The target is an Rha family transcriptional regulator, with this sequence: MTPIERLVEYFGSQTKTAAALGVSQASVSYWATGITRMSADKAFLAEELTGGVITARELCSAPAQSTAA

The starting binder is a 123-residue nanobody (VHH): QVQLQESGGGLVQPGGSLRLSCAASGFTSNNGVMSWVRQAPGEGREWVSDIFLIGGITFYADSVKGRFTIARDNVKNTLYLLMDSLKSDDTAVYYCARRPPGISIKDEERFHWGQGTQVTVSS

The two are predicted to dock like this:
Amino acid sequence: MTPIERLVEYFGSQTKTAAALGVSQASVSYWATGITRMSADKAFLAEELTGGVITARELCSAPAQSTAA
Amino acid sequence: QVQLQESGGGLVQPGGSLRLSCAASGFTSNNGVMSWVRQAPGEGREWVSDIFLIGGITFYADSVKGRFTIARDNVKNTLYLLMDSLKSDDTAVYYCARRPPGISIKDEERFHWGQGTQVTVSS
């Protein structure tokens, strides 16, 4: 599983993940599908909120995904 | 050995209030998620509320939002569910559960479960 997919599973859904990070559910969906990248600030917040189960390093260092136009 | 023990259930009139407690012991980690899950007679389990142990973030099912409050006392290692404005639809056995860090939310057999406490809302 990708780090974003693991983060979504940690919180239980994209909606819960979005609420925890203070973003829209659409933003989480865009991260999970690779349309946009999670910002560093949200990656560090996610690491803090998960107690390090998902790290900011792996959220920020995930291989770039192709963004289809 | 992880143990969860619920208490505080009982018979209450519609519109009444109850506080459920879940005493927790035997955890080796302060991470993970604690939840209340209920099961009405003849029905499957229904998720009620979560609290994420590291960040303290809480979530509620739409059916209880605004009426129930989940809380945790870290010193006593006790989880609470404060139930207000109770309705007959809230009648169920209420279970306390813990999902350890790294366990999928879909793998409920790997969670730690209490034995449940009965809540009955009846006029």

The site on the target is mostly helical, comprising Glu9 to Phe11, Lys16, Ala19, Ala20 and Glu48 to Thr50, plus the loop residues Gly12, Gly51 and Val53. Numbering is sequential along each chain and follows no antibody scheme.

The binder's CDR2 lays Phe52 against target Tyr10 and Phe11, Ile54 against Leu49 and Gly51, Ile57 against Ala20 and Leu49, and Phe59 against Lys16 and Ala19. Its Asp50 forms a salt bridge with target Lys16, which also rests on framework Trp47. In CDR1, Asn31 hydrogen-bonds to target Tyr10 and the backbone of Thr50. In CDR3, Arg99 hydrogen-bonds to the backbone of target Tyr10, and Ser104 to target Glu9.

All structures and binding changes here are computed predictions, not laboratory measurements. Each variant is built on the best design so far, the incumbent, and compared with it.

## Variant 1: I57Q and P100D

Binder Ile57 lies against target Ala20 and Leu49, while Pro100 in CDR3 makes no lasting contact. Predicted engagement improves over the starting design, and both mutations are carried forward.

Gln57 keeps the same partners, and Asp100 has no steady ones. Nearby, binder Arg99 gains a hydrogen bond to the backbone of target Glu9, and binder Pro101 settles against target Tyr10 and Val53. Asp100 may help reposition CDR3, but the two mutations' contributions cannot be separated.

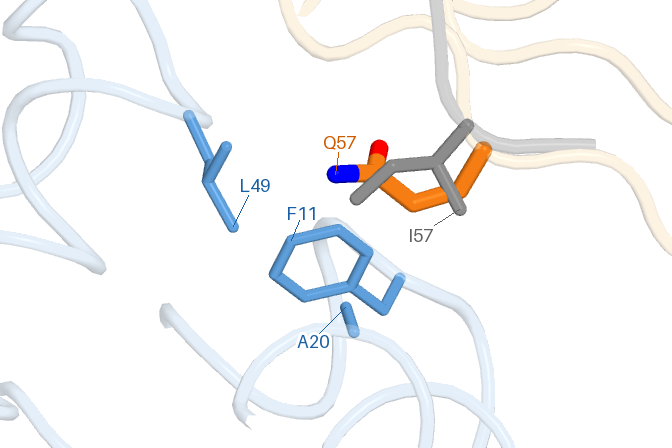
I57Q, with the old side chain in gray, the new one in orange, and target Phe11, Ala20 and Leu49 in blue. These views use one predicted model apiece and draw its polar contacts as dashes; the discussion ignores those that don't recur across predictions.

## Variant 2: G32D and R99G

Gly32 in CDR1 grazes target Tyr10, and binder Arg99 hydrogen-bonds to the backbone of target Glu9 and Tyr10. For modelled binding, the pair is very harmful.

The binder can no longer be placed reliably. Glycine has no side chain to replace arginine's bonds, and aspartate may crowd target Tyr10, so either could be responsible.

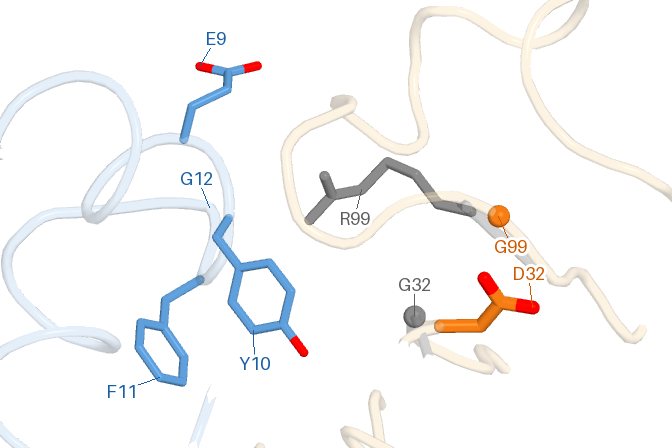
R99G and G32D, overlaid on the incumbent's pose beside target Glu9 to Gly12.

## Variant 3: F59H

Binder Phe59 rests on target Lys16 and Ala19. With histidine there, predicted affinity declines steeply from the incumbent's.

No dependable binding geometry emerges. Alanine's methyl group and lysine's hydrocarbon stem form a nonpolar surface, which probably suits phenylalanine better than a smaller, more polar ring.

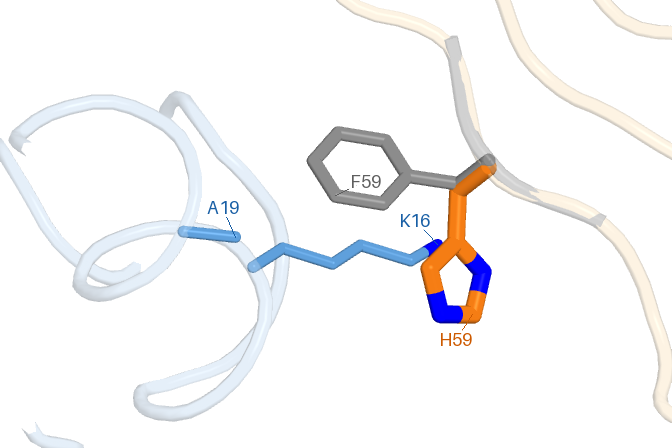
F59H, overlaid on the incumbent's pose beside target Lys16 and Ala19.

## Variant 4: P101E

Binder Pro101 sits against target Tyr10 and Val53. If P101E were made, binding would probably be compromised.

Glu101 still reaches Val53 but loses Tyr10. Proline's compact ring likely both fits the tyrosine and stiffens CDR3, jobs for which a flexible, charged side chain is less suited.

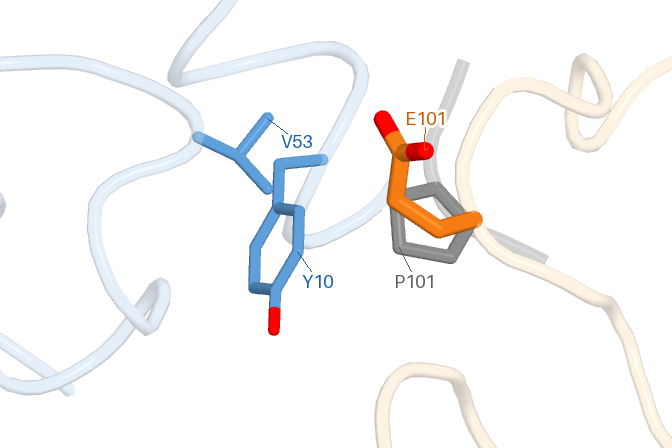
P101E with target Tyr10 and Val53.

## Variant 5: F59Y and R99N

Binder Phe59 covers target Lys16 and Ala19, and binder Arg99 holds the backbone of target Glu9 and Tyr10. According to the model, these mutations likely diminish binding greatly.

The predicted complex is too uncertain to show new contacts. Asparagine may be too short to reach the backbone, and tyrosine's hydroxyl may be hard to accommodate, but neither is tested alone.

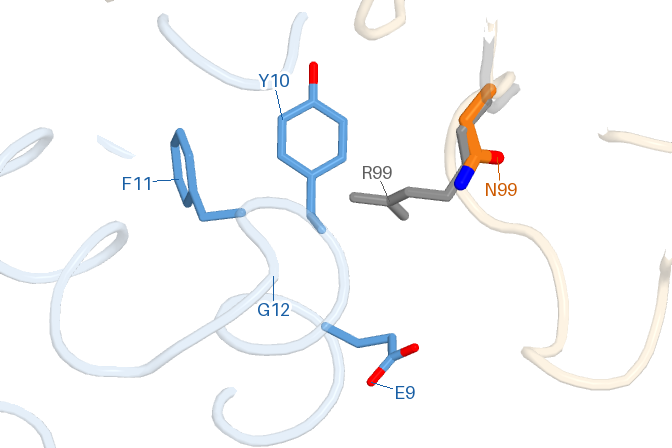
R99N, overlaid on the incumbent's pose beside target Glu9 to Gly12.

## Variant 6: R99M and S104Y

Both CDR3 residues make hydrogen bonds: Arg99 to the backbone of target Glu9 and Tyr10, and Ser104 to Glu9. With these mutations, the binder is expected to bind much less tightly.

It finds no convincing position on the target. Methionine is long but its side chain donates no hydrogen bonds, and tyrosine is far bulkier than serine, so both polar attachments may suffer.

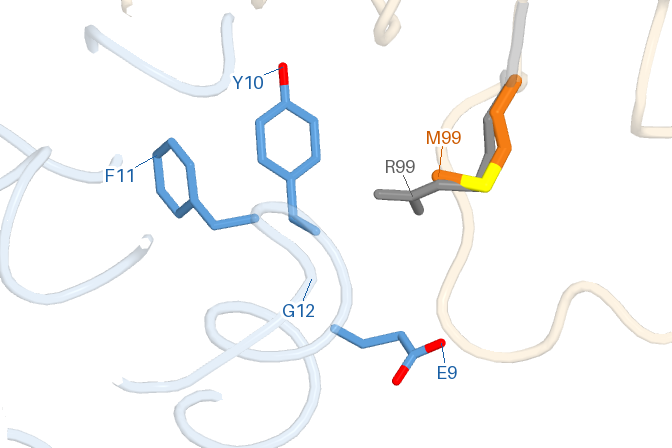
R99M, overlaid on the incumbent's pose beside target Glu9 to Gly12.

## Variant 7: D50N and I54R

Binder Asp50 pairs with target Lys16, and binder Ile54 lies on target Leu49 and Gly51. Computed engagement is sharply reduced relative to the incumbent.

Without a reliable complex, only the chemistry suggests why. Asparagine removes the charge needed for the salt bridge, while arginine brings a charge to a nonpolar patch.

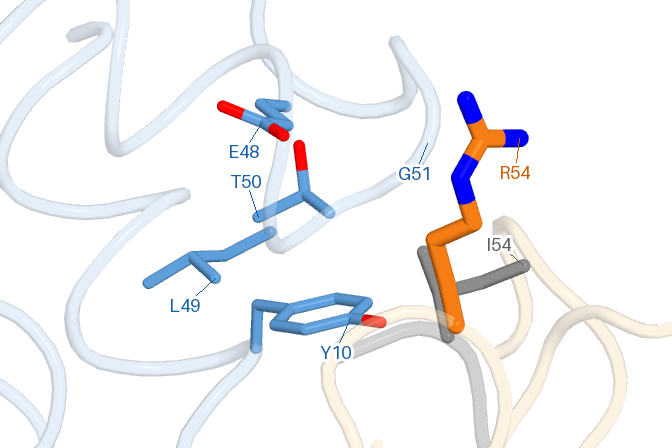
I54R with target Tyr10 and Glu48 to Gly51.

## Variant 8: R99K

This mutation keeps the positive charge of binder Arg99, which bonds to the backbone of target Glu9 and Tyr10. For predicted binding, it is harmful.

Lys99 only brushes those residues. Charge alone seems insufficient: arginine's flat guanidinium group reaches farther and can donate hydrogen bonds to neighboring carbonyls in a way lysine cannot easily copy.

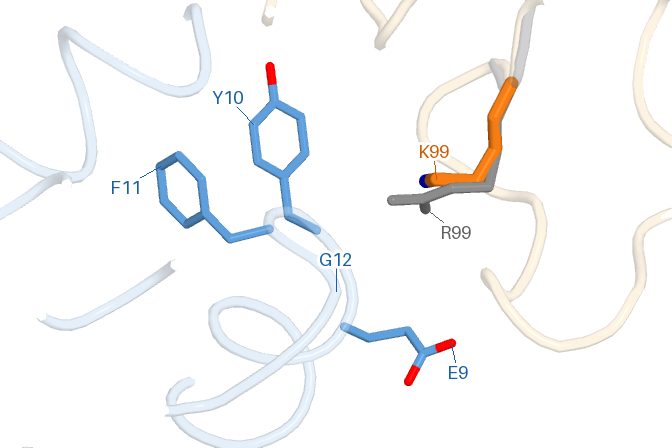
R99K with target Glu9 to Gly12.

## Variant 9: I54P and G55L

In CDR2, Ile54 contacts target Leu49 and Gly51, and Gly55 lightly touches Leu49. Predicted affinity falls far below the incumbent's.

The binder docks differently, with Pro54 just skimming target Leu49 and Leu55 meeting target Leu21. Adding a proline and removing a glycine both restrict the backbone, so the loop may be unable to keep its shape.

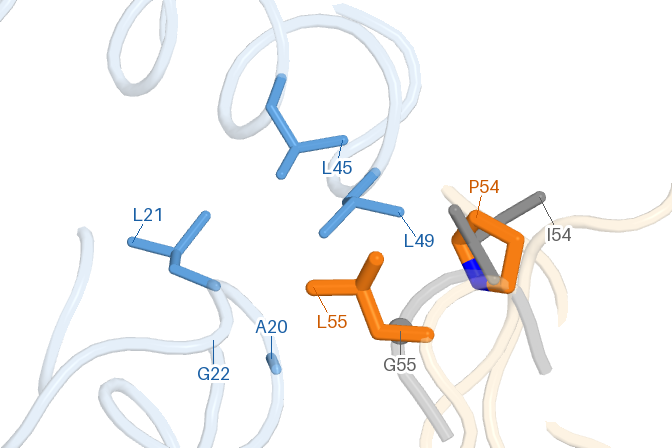
I54P and G55L, with the incumbent overlaid on the variant's pose near target Ala20, Leu21 and Leu49.

## Variant 10: T58I

Thr58 in CDR2 has no persistent contact with the target. Were T58I made, binding would probably be improved, and this variant becomes the incumbent.

Ile58 makes no steady contact either, but binder Gly55 gains a backbone-to-backbone hydrogen bond with target Leu49. The benefit appears indirect, perhaps through a small adjustment in how CDR2 sits.

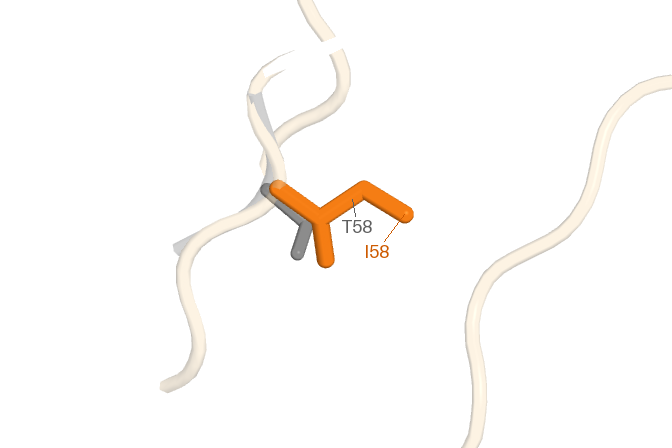
T58I, with no target residue close enough to be drawn.

## Variant 11: S104N and I105V

Binder Ser104 hydrogen-bonds to target Glu9. Its neighbor Ile105 bonds to Glu9 through its own backbone and leans on target Gly12. The model suggests that the pair enhances binding, and both mutations join the incumbent.

Asn104 keeps the hydrogen bond and also nestles against Glu9. Val105 stays on Gly12, though its backbone bond is no longer seen. Asparagine's broader contact may explain the gain, but the smaller valine could also fit better.

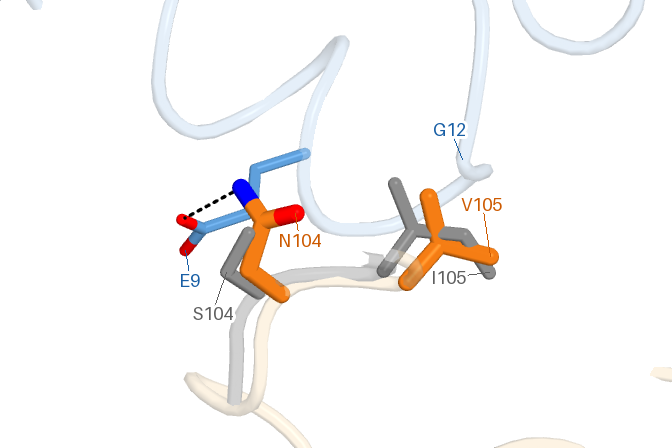
S104N and I105V with target Glu9 and Gly12.

## Variant 12: I54L and N104S

Binder Ile54 covers target Leu49 and Gly51, and binder Asn104 both touches and hydrogen-bonds to target Glu9. This variant is expected to bind far less tightly.

Leu54 makes only glancing contact with target Glu48 to Gly51, and Ser104 retains just the hydrogen bond. Binder Asn31 and Pro101 also stop packing against target Tyr10. Leucine's different branching may loosen the fit, although the return to serine may share the blame.

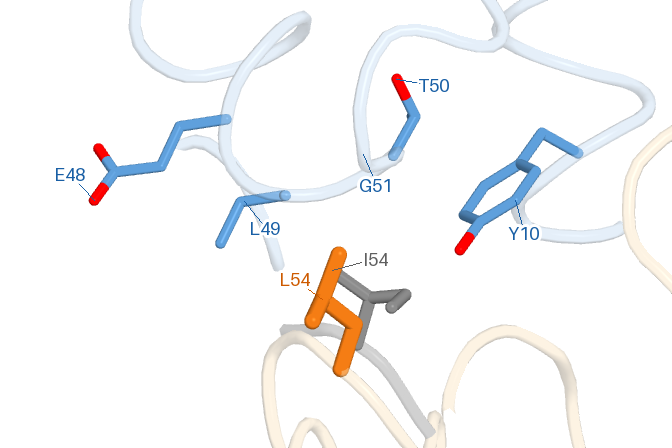
I54L with target Tyr10 and Glu48 to Gly51.

## Variant 13: F52A

Binder Phe52 meets two aromatic target residues, Tyr10 and Phe11. With alanine in its place, modelled engagement is greatly reduced.

No trustworthy arrangement of the two chains results. Trimming the ring to a methyl group probably leaves a gap in the interface's hydrophobic packing.

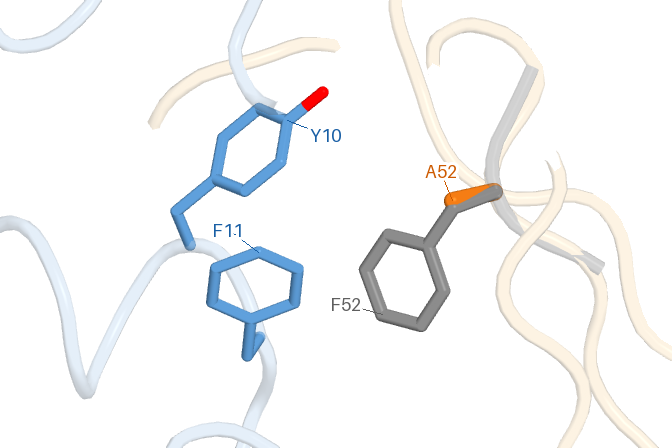
F52A, overlaid on the incumbent's pose beside target Tyr10 and Phe11.

## Variant 14: Q57I and V105I

Both mutations restore starting residues. Binder Gln57 rests on target Ala20 and Leu49, and binder Val105 on target Gly12. The double reversal is very damaging to predicted binding.

The isoleucines touch those same partners, so the contacts do not explain the loss. The result supports keeping Gln57 and Val105 without showing which matters more.

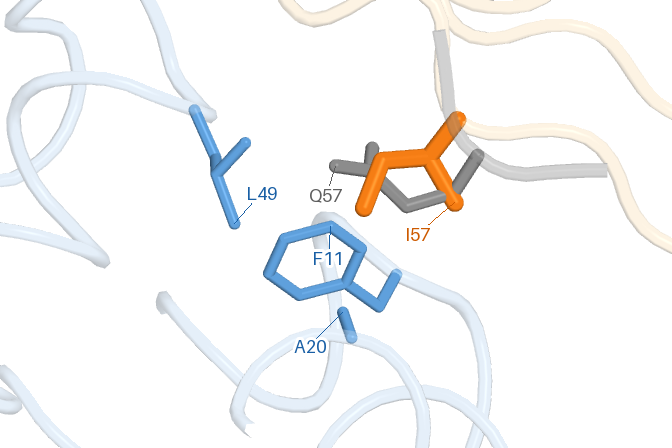
Q57I with target Phe11, Ala20 and Leu49.

## Variant 15: R99G

Here the only change removes the side chain of binder Arg99, which bonds to the backbone of target Glu9 and Tyr10. Computed affinity shows a large decline from the incumbent.

Gly99 has no stable contact, and binder Val105 loses target Gly12. Removing arginine is thus costly by itself, possibly because it also holds the rest of CDR3 against the target.

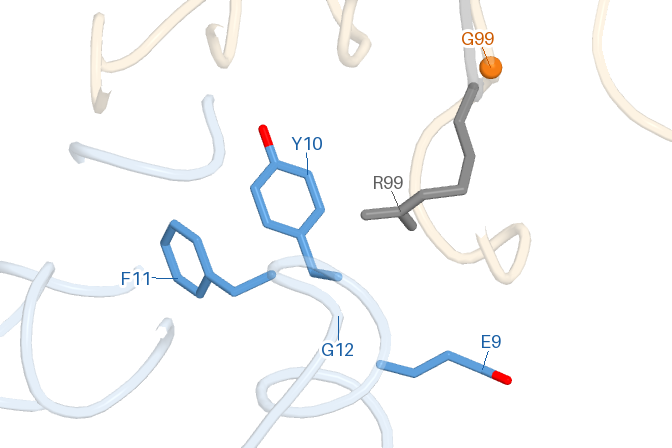
R99G with target Glu9 to Gly12.

## Variant 16: F52M and N104Y

Binder Phe52 lies against target Tyr10 and Phe11, while binder Asn104 engages target Glu9. If both were replaced in this way, binding would probably be severely compromised.

The binder shifts, and neither Met52 nor Tyr104 keeps a steady contact. Methionine may be a poor substitute for a flat ring, and tyrosine may be too large beside Glu9.

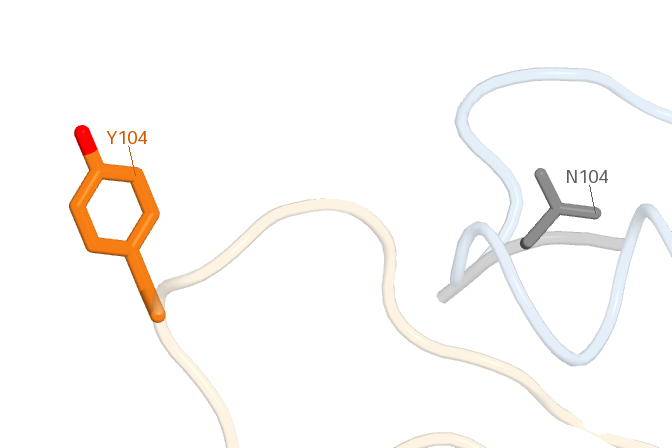
N104Y, with the incumbent overlaid on the variant's pose and no target residue near enough to draw.

## Variant 17: P101I and V105N

In CDR3, Pro101 touches target Tyr10 and Val53, and Val105 touches target Gly12. By the model's account, this pair likely weakens binding a great deal.

Ile101 keeps both partners, but Asn105 loses its contact. Binder Phe59 leaves target Ala19, and binder Arg99 loses its bond to target Glu9, although binder Gln57 picks up target Phe11. These scattered changes suggest that altering CDR3 disturbs the fit across the site.

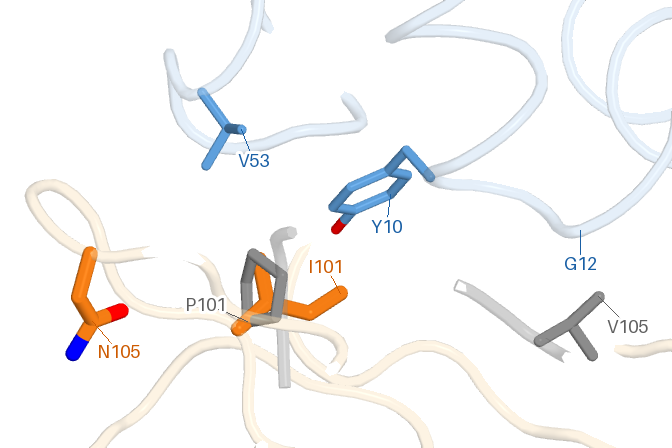
P101I and V105N with target Tyr10, Gly12 and Val53.

## Variant 18: F59T

Threonine replaces the ring of binder Phe59, which spans target Lys16 and Ala19. The binder is expected to hold on much less tightly.

Its placement becomes uncertain. Like histidine, threonine is smaller and more polar than phenylalanine, and probably covers this nonpolar surface poorly.

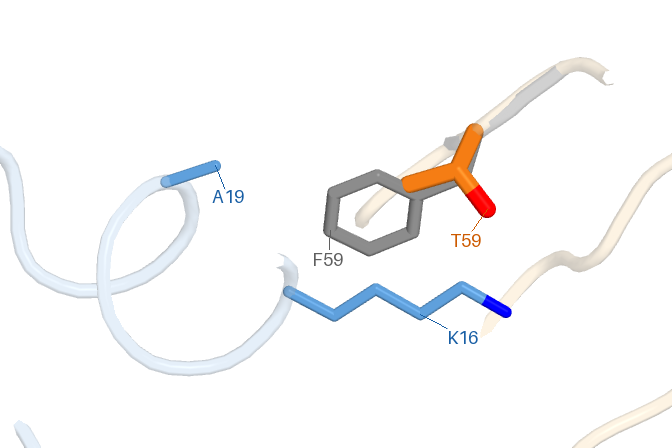
F59T, overlaid on the incumbent's pose beside target Lys16 and Ala19.

## What the target wants

The best design is variant 11, which carries I57Q, P100D, T58I, S104N and I105V. Its interface is modelled with confidence, and it is predicted to bind far better than the starting nanobody.

Its sequence is: QVQLQESGGGLVQPGGSLRLSCAASGFTSNNGVMSWVRQAPGEGREWVSDIFLIGGQIFYADSVKGRFTIARDNVKNTLYLLMDSLKSDDTAVYYCARRDPGINVKDEERFHWGQGTQVTVSS

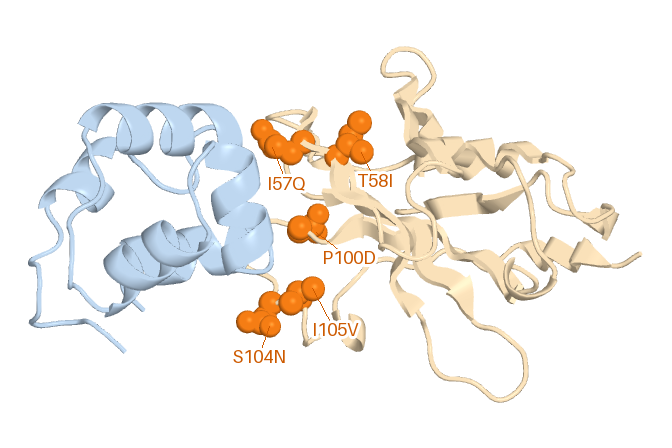
The whole final complex, with the target in pale blue, the binder in pale orange, and side chains that differ from the start as orange spheres.

The predictions favor large, nonpolar rings at binder positions 52 and 59, the first on target Tyr10 and Phe11 and the second on target Lys16 and Ala19. They also favor arginine at 99 to hydrogen-bond to the backbone of target Glu9 and Tyr10, and proline at 101 against target Tyr10 and Val53. Single mutations support each of these, as well as isoleucine at 58, which seems to act indirectly.

Paired mutations give less certain support to binder Asp50 opposite target Lys16, Ile54 on target Leu49 and Gly51, Gln57 on target Ala20 and Leu49, Asn104 at target Glu9, and Val105 on target Gly12. Binder Asp100 is never tested alone, and Asn31 and Trp47 contact the target but are never varied.

The predictions disfavor shrinking either phenylalanine, replacing Arg99 even with lysine, or putting glutamate at 101. Variants that alter Ile54 or place tyrosine at 104 also fare badly, though always alongside another mutation. The favored designs keep the aromatic contacts, the salt bridge and the arginine intact, and adjust the loop residues around them.